User: What surface of the target does this nanobody cover? The target is methylated-DNA--protein-cysteine methyltransferase, a DNA repair protein.

Target sequence: MVAHTVVDSPVGPLTLVAQDGVLSGLYMTEQRYRPAEESFGARDASLFDDVVGQLAEYFAGTRTEFDVPLDLIGTPFQRSVWTALCAIPYGATMSYGELAAALGRPTAARAVGLANGHNPIGIIVPCHRVVGSGGDLTGYGGGIARKRQLLDFESQTPTLGLSVVAPG

Starting nanobody: EVQLVESGGGLVQPGGSLRLSCAASGYTFSNYATGWYRQAPGKGREFVAAIFELGTTFYADSVKGRFTISRDNSKNTVYLQMNSLRAEDTAVYYCAALTGDSPPRRYWGQGTQVTVSS

Model: It covers a largely nonpolar patch of helices and loops, including the target's Thr83, Cys86, Ala87, Pro89 and Met94, along with the acidic Glu65. All three binder CDRs and some framework residues make contact. Numbering is sequential along each chain, without an antibody scheme. Every structure and change in binding here comes from computation, not measurement.

User: The first round makes Phe52Arg in CDR2 and Leu98Met in CDR3. What happens?

Model: The pair is predicted to impair binding, so the parent sequence, the best design so far, stays. Binder Phe52 rests on target Ala87, Met94 and Ala102, and binder Leu98 on Cys86 and Ala87. The variant has no reliable pose. A charge probably suits that nonpolar patch poorly, though either substitution could be responsible.

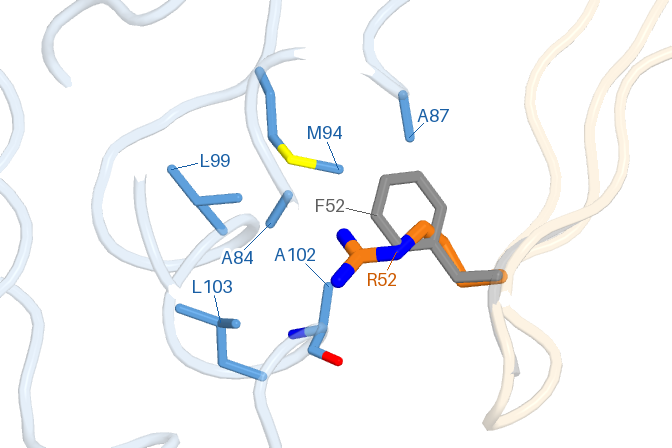
Phe52Arg laid onto the parent's pose near target Ala87, Met94 and Ala102, with the old side chain gray, the new one orange and target residues blue. Dashes in these pictures mark polar contacts in a single prediction; the discussion ignores those that don't recur across predictions.

User: What about Thr34Met in CDR1?

Model: It comes out ahead in the prediction and joins the parent sequence. Neither threonine nor methionine touches the target consistently, so the contacts do not explain the gain.

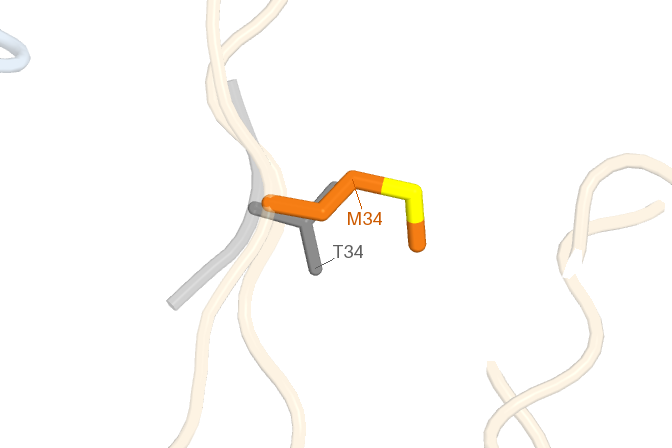
Thr34Met, with no target residue near enough to draw.

User: And Tyr32Gly in CDR1 with Phe52Pro?

Model: This variant is expected to be a much weaker binder and is dropped. In the parent sequence, Tyr32 now lies against target Thr83 and Ala84, while Phe52 covers its nonpolar patch. The variant cannot be placed with confidence. Losing both aromatic rings plausibly removes too much packing surface, and glycine and proline may also disturb the loops.

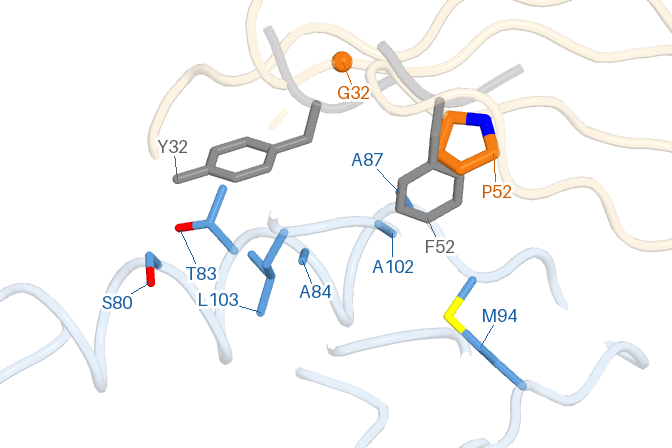
Tyr32Gly and Phe52Pro beside target Thr83, Ala84, Ala87 and Met94.

User: How does Arg106Ala in CDR3 fare?

Model: It falls far behind in the prediction and is not kept. Binder Arg106 forms a salt bridge with target Glu65 and a hydrogen bond to the backbone of Cys86. Alanine's side chain can do neither, and no dependable pose emerges, which suggests that the arginine anchors the complex.

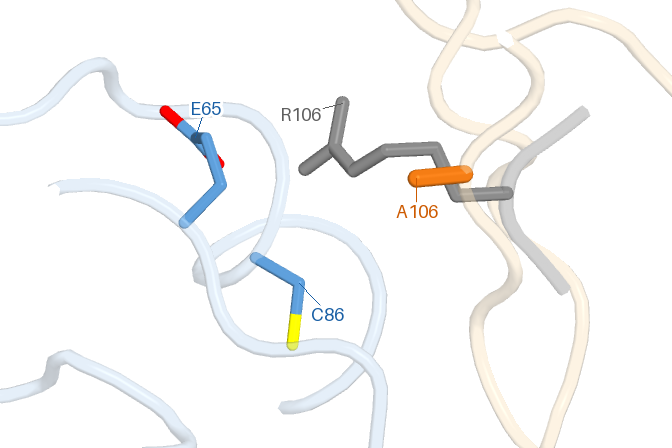
Arg106Ala with target Glu65 and Cys86.

User: What do Leu54Ile in CDR2 and Ser102Leu in CDR3 do?

Model: Together they are predicted to impair binding, so the parent sequence stands. Binder Leu54 only grazes the target from Ala101 to Gly104, and binder Ser102 only grazes Arg79. The new isoleucine packs against target Ala102 and the new leucine against Arg79. These closer contacts leave the loss unexplained.

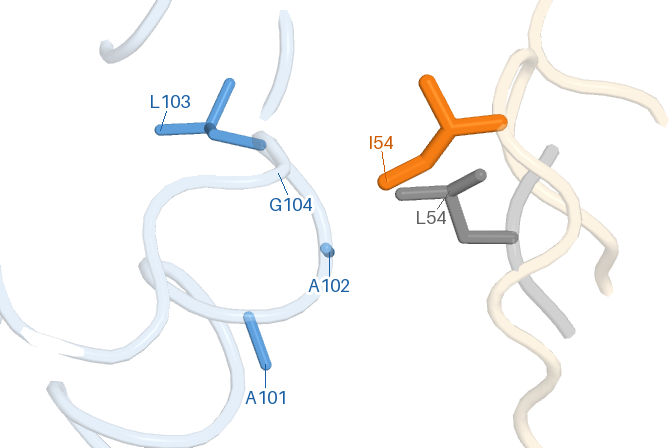
Leu54Ile beside target Ala101, Ala102, Leu103 and Gly104.

User: What about Pro104Leu in CDR3?

Model: It is predicted to improve binding greatly and is carried forward. The binder's proline touches target Leu72 and Thr83. Leucine keeps both, reaches Leu70 and Cys86, and forms a backbone-to-backbone hydrogen bond with Leu70. It probably fills this nonpolar site better, and unlike proline it has a backbone NH to donate.

The pose also shifts. Binder Thr99 meets target Thr83, binder Ser102 hydrogen-bonds to Asp71 and binder Arg105 settles against Pro69, while binder Leu98 leaves Cys86.

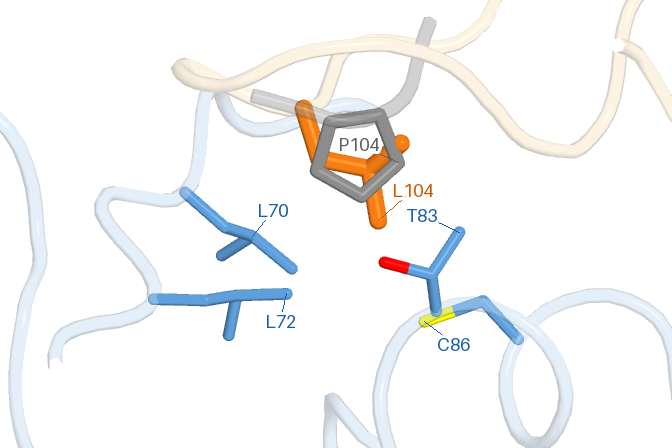
Pro104Leu among target Leu70, Leu72, Thr83 and Cys86.

User: And Gly100Leu with Pro103Leu, in the same loop?

Model: A stronger binder is expected, and both enter the parent sequence. Binder Gly100 barely reaches target Thr83, whereas Leu100 lies against Arg79. Binder Pro103 skims target Val22 and Leu70, whereas its replacement packs against both and Asp71. Added nonpolar contact may help, though neither substitution can be credited alone.

Elsewhere, binder Leu98 regains target Cys86 and binder Asp101 makes a backbone hydrogen bond to Arg79. The contacts from binder Thr99 to Thr83 and from binder Ser102 to Asp71 disappear.

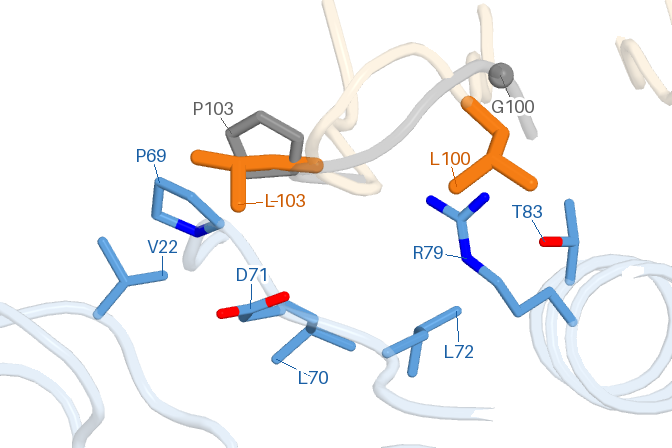
Gly100Leu and Pro103Leu with target Val22, Leu70, Asp71 and Arg79.

User: How do Leu98Gln and Leu103Met in the binder's CDR3 turn out?

Model: The prediction puts them far behind, and both leucines stay. Binder Leu98 sits on target Cys86 and Ala87, and binder Leu103 on Val22, Leu70 and Asp71. The variant has no trustworthy pose. Polar glutamine may be a poor match for the former patch, but the methionine could contribute too.

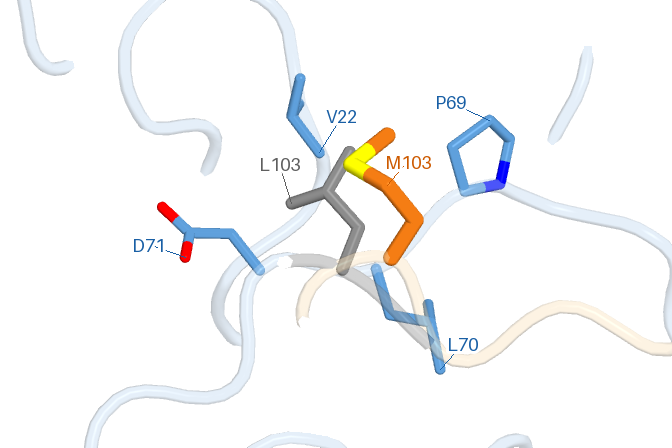
Leu103Met near target Val22, Pro69, Leu70 and Asp71.

User: What about Glu53Gln in CDR2 with Thr99Val in CDR3?

Model: This pair is predicted to improve binding and is adopted. One substitution removes a charge and the other a hydroxyl group. Neither position has a lasting target contact before or after, so the interface offers no explanation.

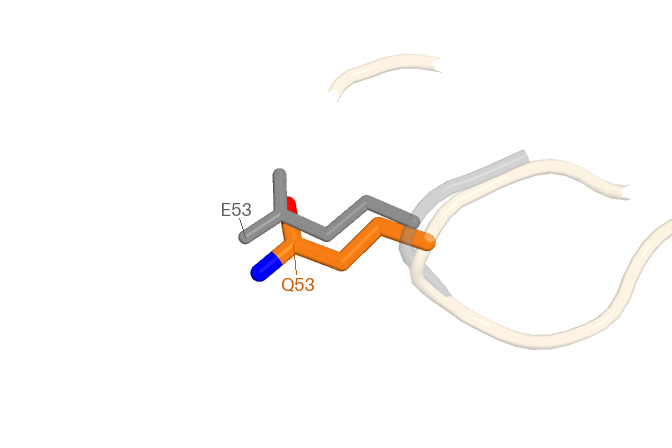
Glu53Gln, with no target residue within drawing distance.

User: And Asp101Gly with Leu104Tyr, both in CDR3?

Model: Predicted binding is about unchanged, so the parent sequence remains. Binder Gly101 keeps the hydrogen bond to target Arg79, which uses the binder's backbone. Tyr104 keeps leucine's backbone bond to target Leu70 and its packing against Leu70, Leu72, Thr83 and Cys86. The site appears to accommodate an aromatic ring as well.

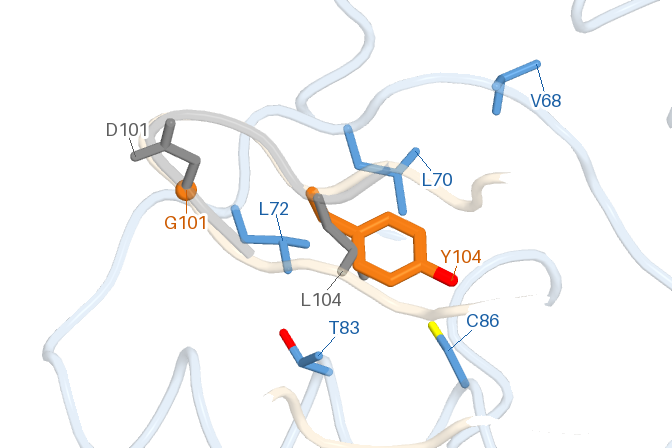
Asp101Gly and Leu104Tyr, with target Leu70, Leu72, Thr83 and Cys86.

User: What does Arg106Glu do?

Model: It is expected to make a far weaker binder and is discarded. The binder's arginine packs against and pairs with target Glu65, and bonds to the Cys86 backbone. With glutamate, the pose becomes uncertain. Like charges may repel, but alanine also fares badly, so losing the arginine's interactions could be enough.

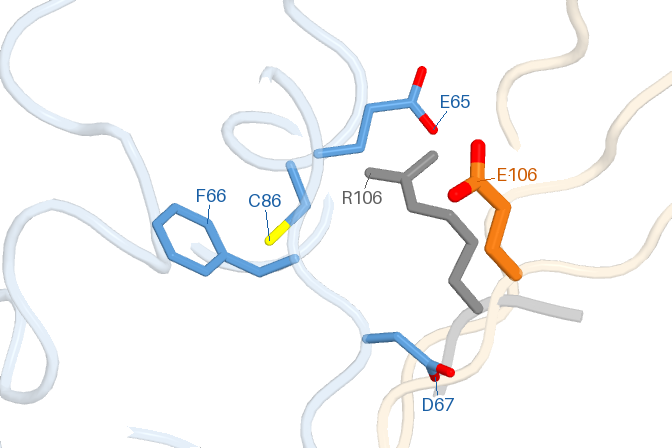
Arg106Glu near target Glu65, Phe66, Asp67 and Cys86.

User: How about Tyr32Met in CDR1 with Phe52Trp in CDR2?

Model: They come out far behind in the prediction and are not kept. In the parent sequence, Tyr32 touches target Ser80 and Thr83, and Phe52 touches Ala84, Ala87, Met94 and Ala102. The variant binds in a different modelled pose, with Met32 making no steady contact and Trp52 on target Asp8, Ser9, Pro10 and Ala56. Tryptophan may be too bulky for the original patch, or the tyrosine may be missed.

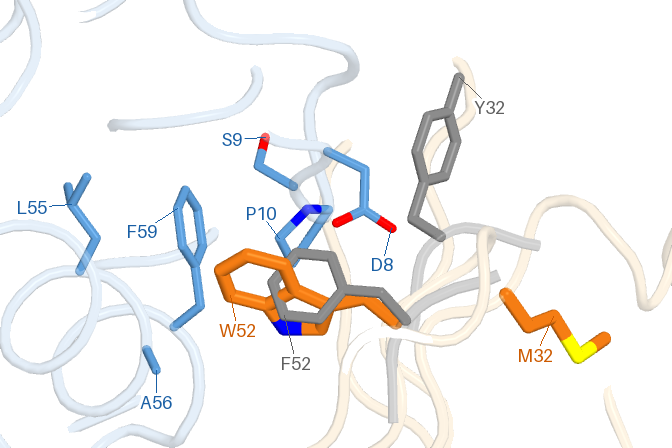
Tyr32Met and Phe52Trp, with the old binder laid onto the new pose near target Asp8, Ser9, Pro10 and Ala56.

User: And Leu104Asn in CDR3?

Model: It is predicted to impair binding, so leucine stays. Asparagine keeps the backbone bond to target Leu70 and adds a side-chain bond to that backbone, but loses the packing against Leu70, Leu72, Thr83 and Cys86. Binder Leu98 gains target Thr83, yet binder Asp101 loses its bond to Arg79 and binder Leu103 leaves Val22 and Leu70. The extra hydrogen bond apparently cannot replace the nonpolar bulk that leucine or tyrosine supplies.

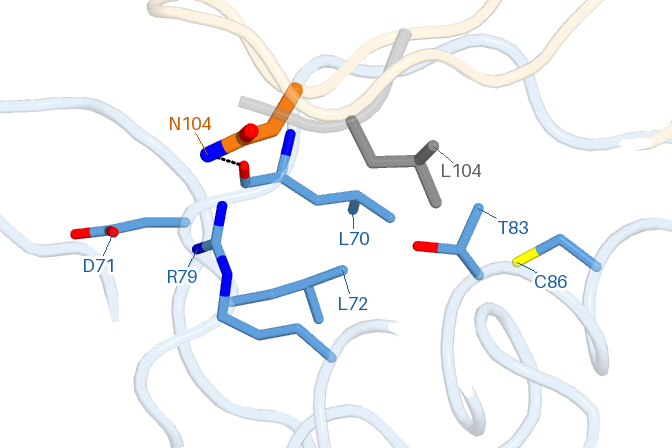
Leu104Asn among target Leu70, Leu72, Thr83 and Cys86.

User: What about Ala33Ser in CDR1?

Model: The prediction is essentially level, and the parent sequence is retained. Both small side chains just brush target Ala87, and the added hydroxyl finds no partner on the target.

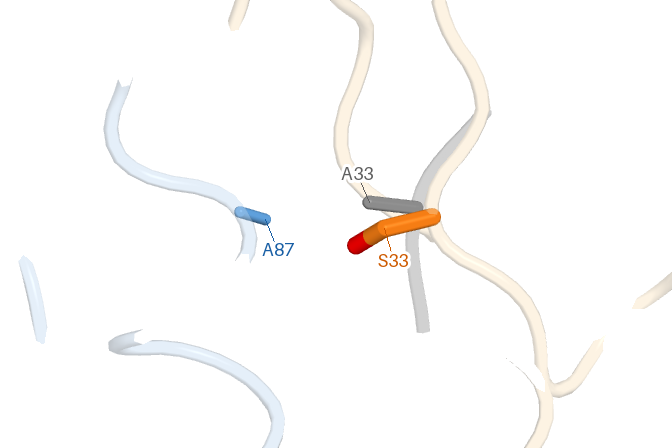
Ala33Ser beside target Ala87.

User: And Ala50Phe in CDR2?

Model: The result is expected to be a weaker binder, so alanine stays. It only skims target Ala87, while phenylalanine packs against it, but binder Tyr32 loses its contact with Thr83. The ring may crowd the interface and nudge its neighbors.

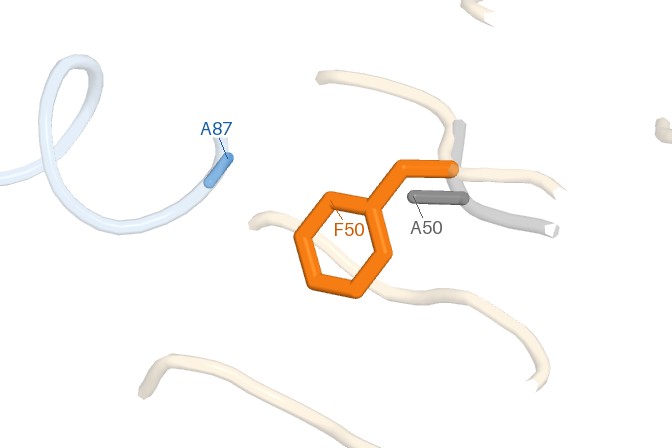
Ala50Phe beside target Ala87.

User: Which design is best overall, and what does this target want?

Model: The best carries Thr34Met, Glu53Gln, Thr99Val, Gly100Leu, Pro103Leu and Pro104Leu. It is predicted to bind far better than the starting nanobody, with a confidently modelled interface.

Final nanobody: EVQLVESGGGLVQPGGSLRLSCAASGYTFSNYAMGWYRQAPGKGREFVAAIFQLGTTFYADSVKGRFTISRDNSKNTVYLQMNSLRAEDTAVYYCAALVLDSLLRRYWGQGTQVTVSS

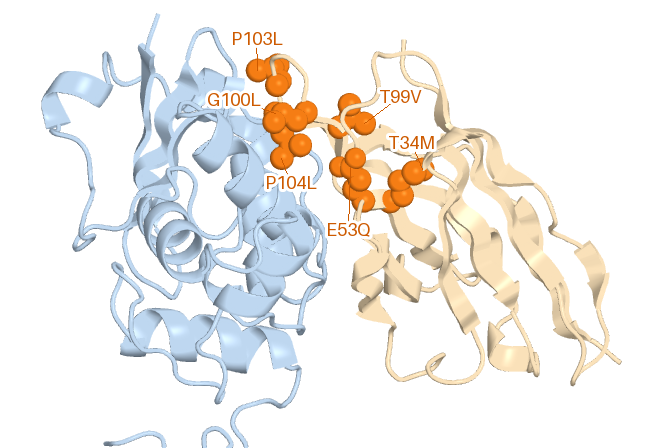
The final complex, with the target pale blue, the binder pale orange and side chains that differ from the start as orange spheres.

The predictions favor arginine at binder position 106, facing target Glu65 and the Cys86 backbone. At binder position 104 they favor a large hydrophobic residue, leucine or tyrosine, that fills the site by target Leu70 and Leu72 and bonds to the Leu70 backbone. Leucines at binder positions 98, 100 and 103 and the rings of Tyr32 and Phe52 are also favored, although that evidence comes only from paired substitutions. Binder Tyr37, Phe47 and Phe58 complete the interface around target Glu65, Pro89 and Met94, but are untested.

The predictions argue against alanine or glutamate at binder position 106, proline or asparagine at 104, and a bulky ring at 50. They also caution against gaining one contact at the cost of the packing around it.